# Mutating a minibinder against a putative transcription regulator

The target was a putative transcription regulator protein from Hyphomicrobiales.

Target sequence: MSERTENKDASGTSMETGPQGQGGDLDDFLCFAVYEANLAFNHLYRSLLEELGLTYPQYLVMTLLWRRNERTVKDIGDALSLEYNTLTPMIKRLEAMELVSRIRDTQDQRVVNVCLTARGSALREKAAAIPQCVAEASGLTDKAFEDLKSALDTLRSNLKSTGDRS

Starting binder: QQSAAERFVEAKLADEQDKYDYLARILADDDDDDDDDIIDEEAEKLFYAEQRRQFLQLMLEFLRRNQ

A model of the two together, with the target as the first chain:
């Protein structure tokens, strides 16, 4: 790793002798970098999930159910930070693929439980390698991955705290 | 004094809200005779539209505080 072959820009000669001169644009830059990284992850997951026949959000729902079966639609939405209208189409698709069943609660007809089918449970084995594949594709050491995750968690928390108090 | 950055983010947020509302409506109205691949693609787009909307909303709140 002695030589960095990243020679992307010859324009690295821009002045940084006045570090405050760029005013505020750095925050927008970080924000865009986070957005672009998210898009890259989404693309990676789509590639890996092709063999399973799942979209990335469908995979997220299945991952929750593999960890703990039988969740309400509300529980899934809360866990994924997704609205009901976003969830309903993907859960409907998972049901049509025979990976889950939607079962109305007999004591409260407004409650819908989402449960794995036998086919949905069996799919877990085909998905077992995905987390490791993602970690390897990131190109990060385990420490770098942990540090980045921690920094992003801190950023998210700080941004939400700024919105709630000052 | 709304900044140019704030106006840009507001416009993008409105665009993403329109995309979200459109996709949510057509997916709520669709029955089972549409192509499965098309439905999967639309539902995935709805998911990403919500993610982008959530991101843009956070950015807008941040920009509004820093004025």
């Amino acid at each position: 790793m002695s030589e960095r072959t990243e020679n992307k820009d010859a324009s690295g000669t821009s002045m940084e002798t006045g570090p405050q001169g760029q005013g505020g644009d750095l925050d927008d830059f970080l924000c865009f970098a986070v957005y672009e990284a998210n898009l890259a992850f989404n693309h990676l997951y789509r590639s890996l999930l092709e063999e399973l026949g799942l979209t990335y959000p469908q995979y997220l729902v299945m991952t929750l159910l593999w960890r703990r079966n039988e969740r309400t639609v509300k529980d899934i939405g809360d866990a994924l930070s997704l609205e009901y209208n976003t969830l309903t189409p993907m859960i409907k698709r998972l049901e049509a693929m025979e990976l889950v069943s939607r079962i109305r609660d007999t004591q409260d007809q407004r409650v819908v439980n989402v449960c794995l089918t036998a086919r949905g449970s069996a799919l877990r084995e085909k998905a077992a390698a995905i987390p490791q594949c993602v970690a390897e594709a990131s190109g990060l050491t385990d420490k770098a991955f942990e540090d980045l995750k921690s920094a992003l968690d801190t950023l998210r928390s700080n941004l939400k705290s700024t919105g709630d108090r000052s | 004094q709304q900044s140019a950055a704030e106006r840009f983010v507001e416009a993008k947020l409105a665009d993403e809200q329109d995309k979200y509302d459109y996709l949510a409506r057509i997916l709520a109205d669709d029955d089972d005779d549409d192509d499965d691949d098309i439905i999967d693609e639309e539902a995935e787009k709805l998911f990403y539209a919500e993610q982008r909307r959530q991101f843009l909303q956070l950015m807008l709140e941040f920009l509004r505080r820093n004025q």

All structures and outcomes described here were predicted computationally and were not verified by measurement.

1. The first candidate introduced Q54->M + F55->W into the starting binder, the initial baseline. The prediction was reduced binding. Methionine could not keep the glutamine's hydrogen bond to the backbone of target S81, and tryptophan lay against target C31 but no longer against Y35. Either loss could have been responsible.

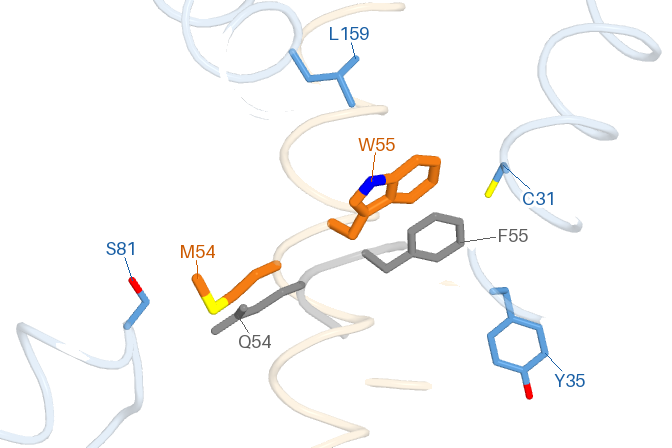
Q54->M + F55->W near target C31, Y35 and S81, with old side chains in gray, new ones in orange and target residues in blue. The close-ups each come from a single predicted structure, whose polar contacts are dashed; the text goes by what most predictions agree on, which may be fewer bonds.

2. Once A43->Q + Q51->K was made, the modelled interaction remained about as strong as the baseline's. Binder Q43 reached target P89 and M90, hydrogen-bonding to the P89 backbone, while binder K51 bonded to the backbone of target L80 and S81. Losses elsewhere, including the packing of binder L27 against target P89 and binder I39 against target R93, may have offset these gains.

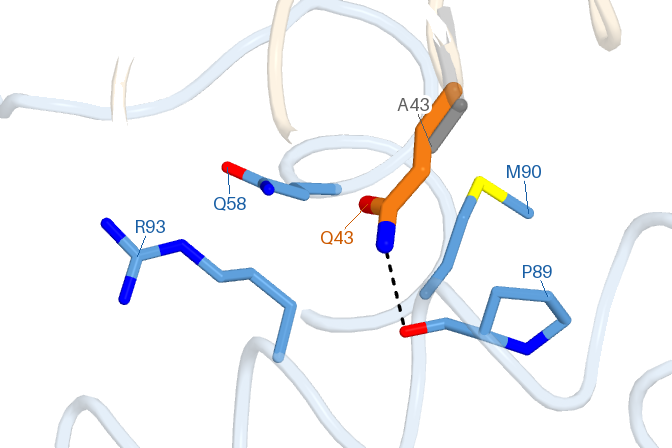
A43->Q with target Q58, P89, M90 and R93.

3. A5->R + F55->L amounted to a neutral change in predicted binding. In the binder's first helix, arginine replaced an alanine with no lasting contact, forming a salt bridge with target D28 and resting against Q22. The smaller leucine kept target Y35 but lost C31, so a gain and a loss may have cancelled.

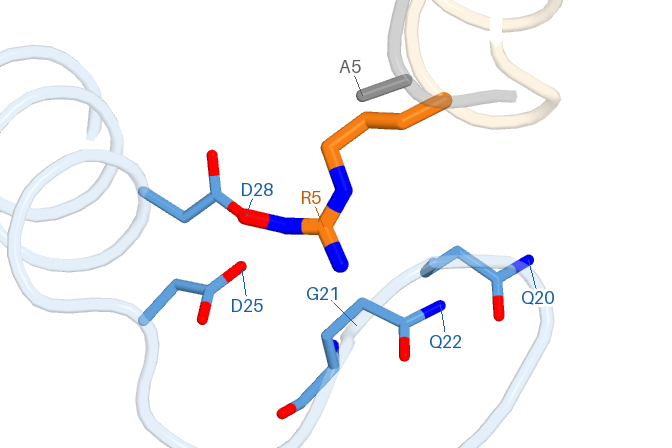
A5->R with target Q22, D25 and D28.

4. The D36->W + F47->I + R65->H candidate's engagement with the target was predicted to fade sharply. It could not be placed reliably, leaving its contacts unknown. In the baseline, binder D36 had paired with target R93, binder R65 had bonded to the backbone of target T162 and G163, and binder F47 had nestled among target Y56, P57, L60, L82 and M90. Removing the ring from that hydrophobic pocket was a plausible cause, though not an isolated one.

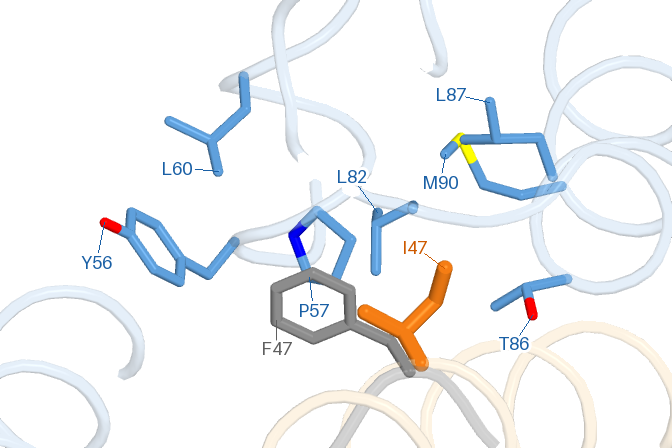
F47->I with target Y56, P57, L60, L82 and M90.

5. The binder bearing D36->G + N66->Q was predicted to engage the target more tightly than the baseline did. Glycine gave up the salt bridge to target R93, and binder position 66 made no lasting contact before or after, so the contacts did not explain the gain. Both mutations were carried forward into the new baseline.

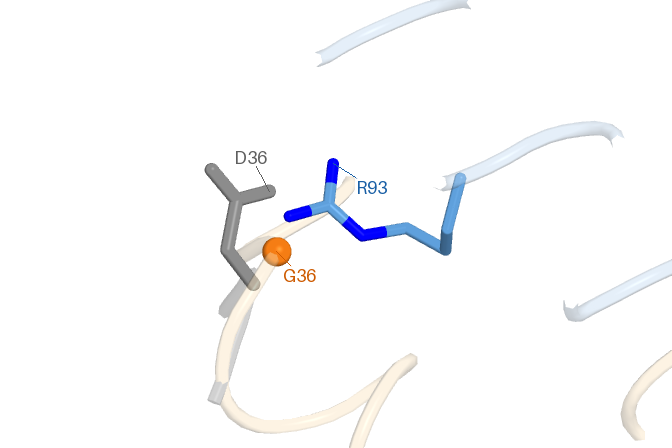
D36->G with target R93.

6. For F8->Q + Y20->A + F55->V, the prediction was reduced binding. Alanine removed the tyrosine's hydrogen bonds to target E83 and T86, valine fell short of target C31 and Y35, and glutamine only grazed target M15. The binder also shifted on the target, perhaps because it had lost aromatic supports on both helices.

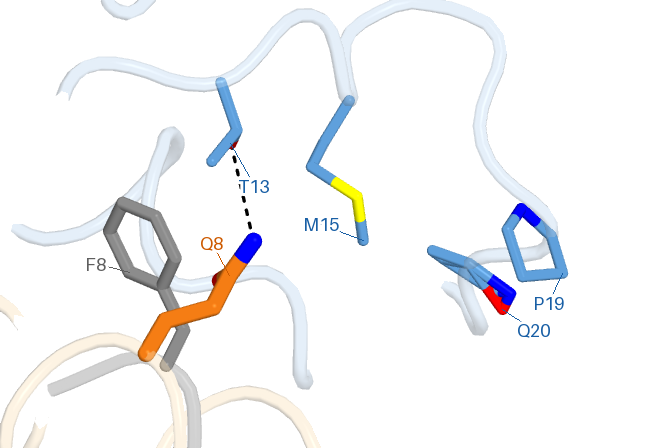
F8->Q with target T13, M15 and P19.

7. With F8->M + I38->E + R65->A in place, the computed interaction was essentially preserved, and the baseline was retained. Binder positions 8 and 38 had no steady partner in either design. Alanine gave up the arginine's hydrogen bond to the backbone of target L159 and most of its contact with T162, suggesting that this end of the second helix contributed little.

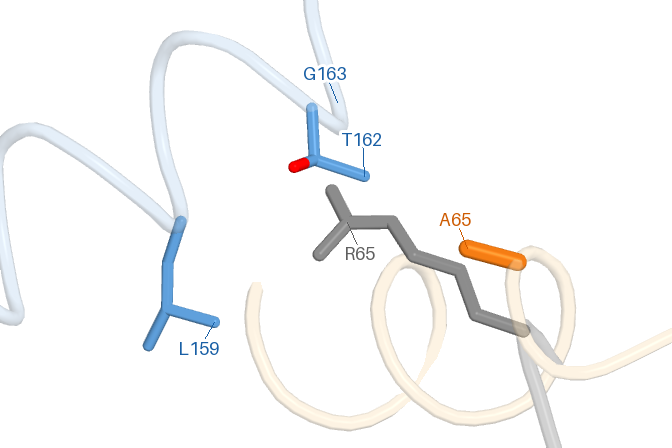
R65->A with target L159, T162 and G163.

8. Y20->W + I39->V + E44->R was a large predicted setback. Binder E44 had rested against target T55 and P57; arginine lost P57 and brought a positive charge close to target R46. Tryptophan kept a hydrogen bond to target T86 but not to E83, and valine still met target R93. The binder shifted, plausibly through charge repulsion, although the bulkier ring could also have contributed.

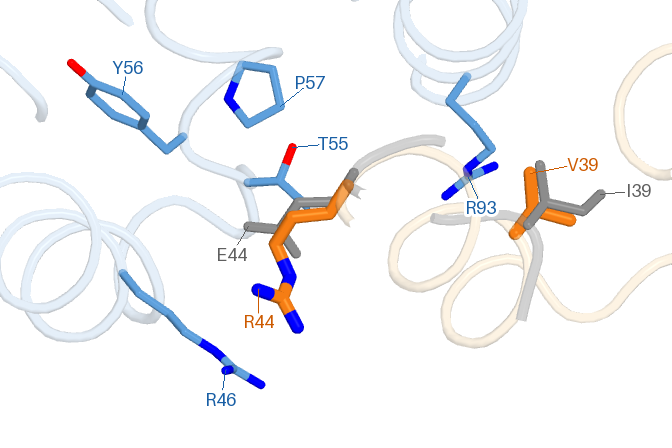
I39->V + E44->R with target R46, T55, P57 and R93.

9. The E50->K + L58->R candidate's engagement was expected to fall steeply, and no reliable bound arrangement emerged. Binder L58 had only brushed target L159. Binder E50, however, had lain against target L82 and E83 and hydrogen-bonded to T86 and the E83 backbone, despite the nearby negative charge. Lysine might seem a better match for that charge, but it cannot accept hydrogen bonds, which may have mattered more.

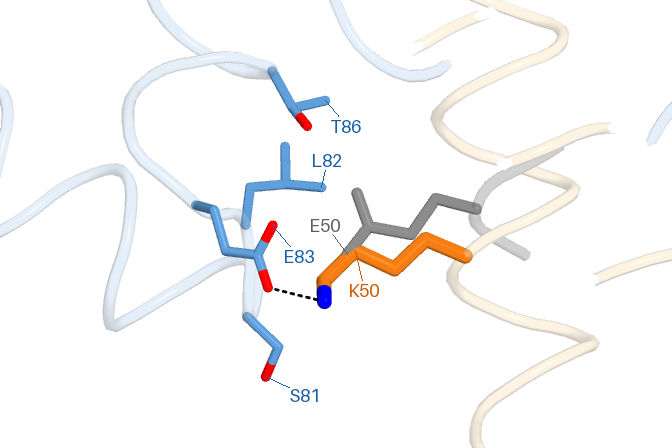
E50->K with target L82, E83 and T86.

10. The binder bearing D40->H + E50->L was modelled as engaging far less tightly than the baseline, and its position was uncertain. Binder D40 had formed a salt bridge with target R93 and a hydrogen bond with Q58. Histidine lacks the negative charge, and leucine cannot reproduce the glutamate's hydrogen bonds, so both polar anchors were probably compromised.

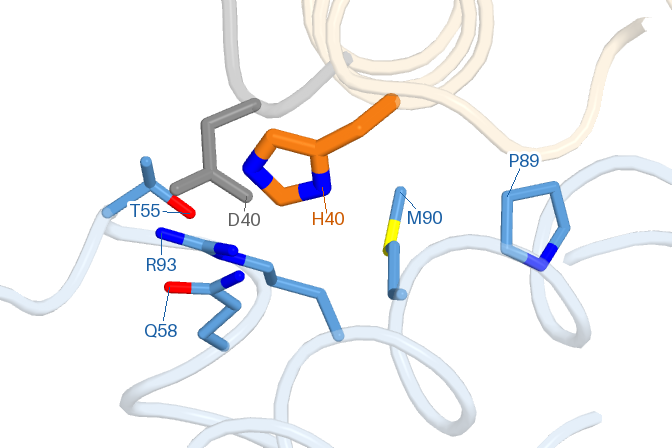
D40->H with target T55, Q58 and R93.

11. For L46->Y + E50->L, the prediction was greatly reduced binding, with no dependable placement on the target. Binder L46 and E50 had both contacted target T86. The larger tyrosine may have crowded that site, but another steep decline on replacing E50 pointed toward a need for its carboxylate.

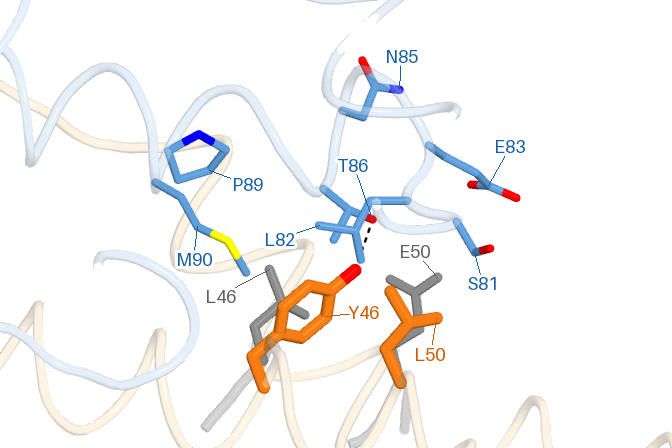
L46->Y + E50->L with target L82, E83, T86 and P89.

12. Once Y20->P + G36->E + D40->E was made, the predicted interaction was severely undermined, and the new contacts could not be established. Proline removed the group that had bonded to target E83 and T86, and may have distorted the binder's first helix. Both glutamates added length near target R93, where a suitable charge might still have fitted poorly. These effects could not be separated.

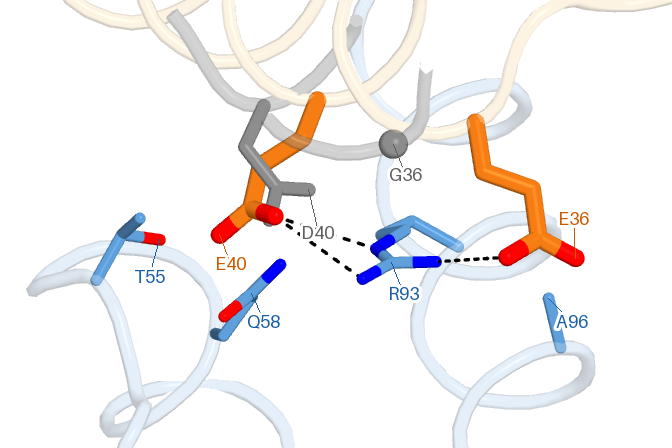
G36->E + D40->E with target T55, Q58 and R93.

13. E44->D + F47->Y + R52->A was a predicted setback. The shorter aspartate kept target T55 but lost P57. Tyrosine stayed in the phenylalanine's pocket without contacting target L60, and alanine removed a glancing contact with target Y35. Binder I39 also parted from target R93, so several small packing losses may have added up.

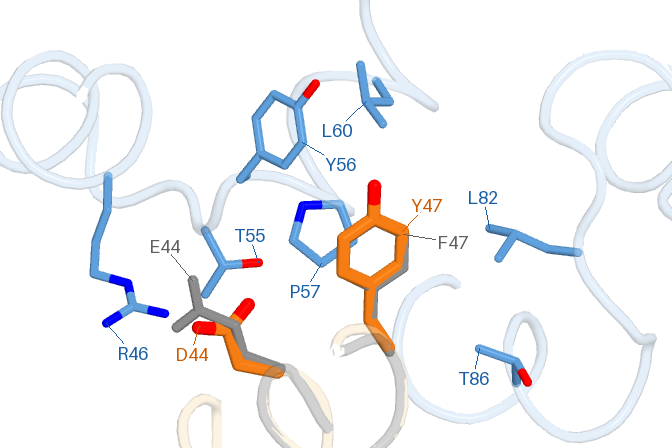
E44->D + F47->Y with target T55, Y56, P57 and L60.

14. The D40->N + Q51->K + R65->A candidate's modelled engagement faded, and the binder shifted. Asparagine retained the hydrogen bond to target Q58 but not the salt bridge to R93. Lysine exchanged a bond to target N42 for one to the L80 backbone, and alanine lost target L159 and T162. Since the latter two mutations had each appeared in neutral candidates, the missing charge at binder position 40 was the likeliest cause.

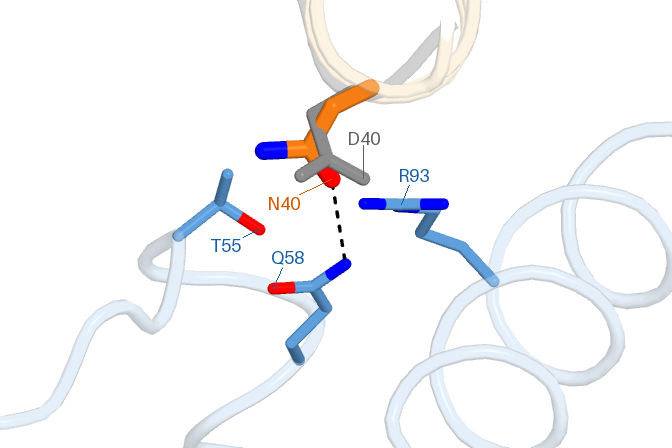
D40->N with target T55, Q58 and R93.

15. The binder bearing F8->I + F47->Y was predicted to engage about as tightly as the baseline, and was not adopted. Binder position 8 still had no steady partner, while tyrosine again lost target L60 but kept Y56, P57, L82 and M90. The pocket apparently tolerated a hydroxyl, suggesting that candidate 13 had suffered more from its other mutations.

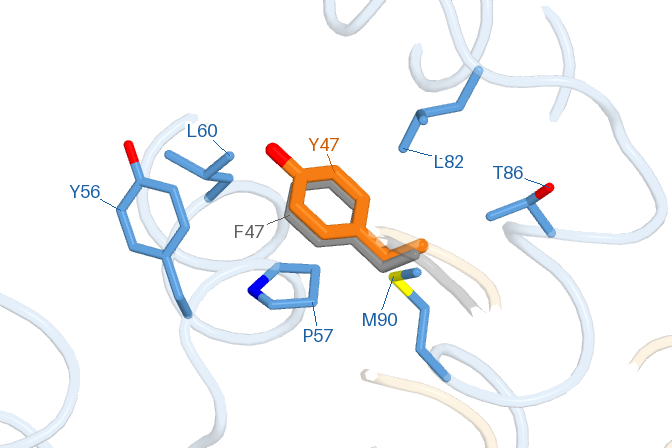
F47->Y with target Y56, P57, L60, L82 and M90.

16. For E50->D + F55->Y, the prediction was weaker binding. Aspartate preserved the hydrogen bonds to target T86 and the E83 backbone, although its packing moved from E83 to T86. Tyrosine lost target Y35 and scarcely reached C31. The decline could have reflected either this poorer packing or the shorter reach of the acid.

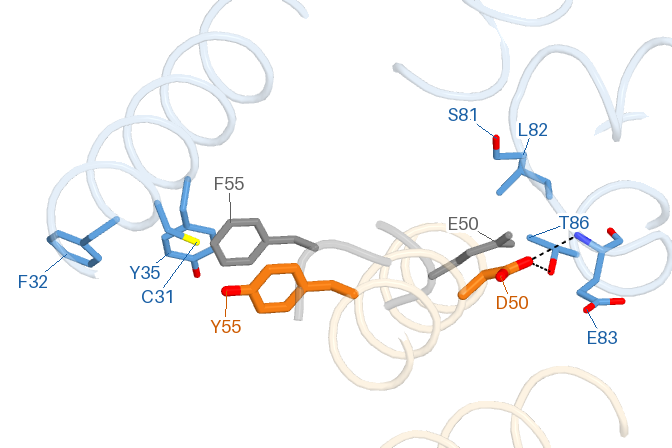
E50->D + F55->Y with target C31, Y35, E83 and T86.

17. Once A5->Q + D34->T + Q51->K was made, the predicted interaction was strengthened. Binder Q5 gained contact with target D28, while T34, in the binder's loop, had no steady partner. Binder K51 traded its predecessor's bond to target N42 for bonds to the L80 and S81 backbone and packing against L82. Lysine suits such a site, offering an amine to backbone carbonyls and a hydrocarbon stem to leucine. It had brought no net gain in candidates 2 and 14, however, so credit belonged to the combination, which became the baseline.

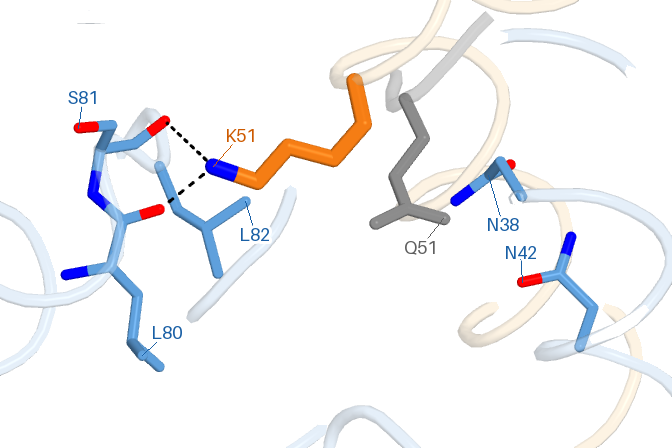
Q51->K with target N42, L80, S81 and L82.

The best design overall was candidate 17, which carried A5->Q + D34->T + D36->G + Q51->K + N66->Q relative to the start. It was predicted to bind better than the starting binder, through a confidently modelled interface.

Final binder: QQSAQERFVEAKLADEQDKYDYLARILADDDDDTDGDIIDEEAEKLFYAEKRRQFLQLMLEFLRRQQ

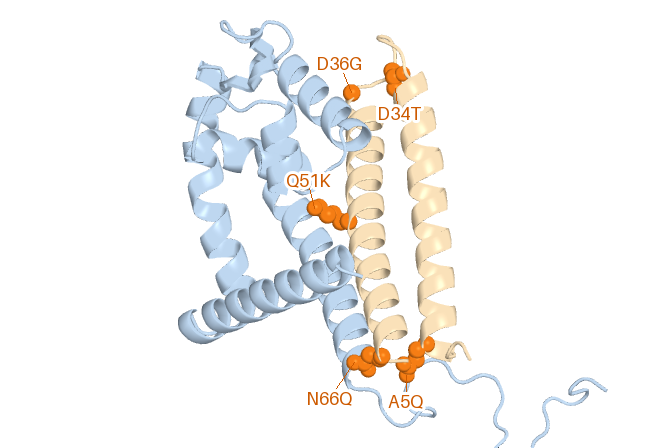
The final complex, with the target in pale blue, the binder in pale orange and side chains that differ from the start as orange spheres.

The predictions favored an interface carried by the binder's second helix, although each position's role was inferred from combined mutations. At its center were an aspartate at 40 for target Q58 and R93, a phenylalanine or tyrosine at 47 for the pocket around target Y56, P57 and L82, and a glutamate at 50 for target T86 and the E83 backbone.

Around these, the predictions favored glutamate at binder position 44 against target T55 and P57, tyrosine at 20 for target E83, and phenylalanine, or possibly leucine, at 55 along the target helix bearing C31 and Y35. Lysine at binder position 51 and glutamine at 5 belonged to a favorable combination, whereas the acid at 36 and the arginine at 65 appeared dispensable.

The binder changes to avoid, by the same predictions, were removing the negative charge at 40 or 50, placing a positive charge at 44 beside target R46, giving up the aromatic ring at 47, replacing the tyrosine at 20, and putting valine, tryptophan or tyrosine at 55.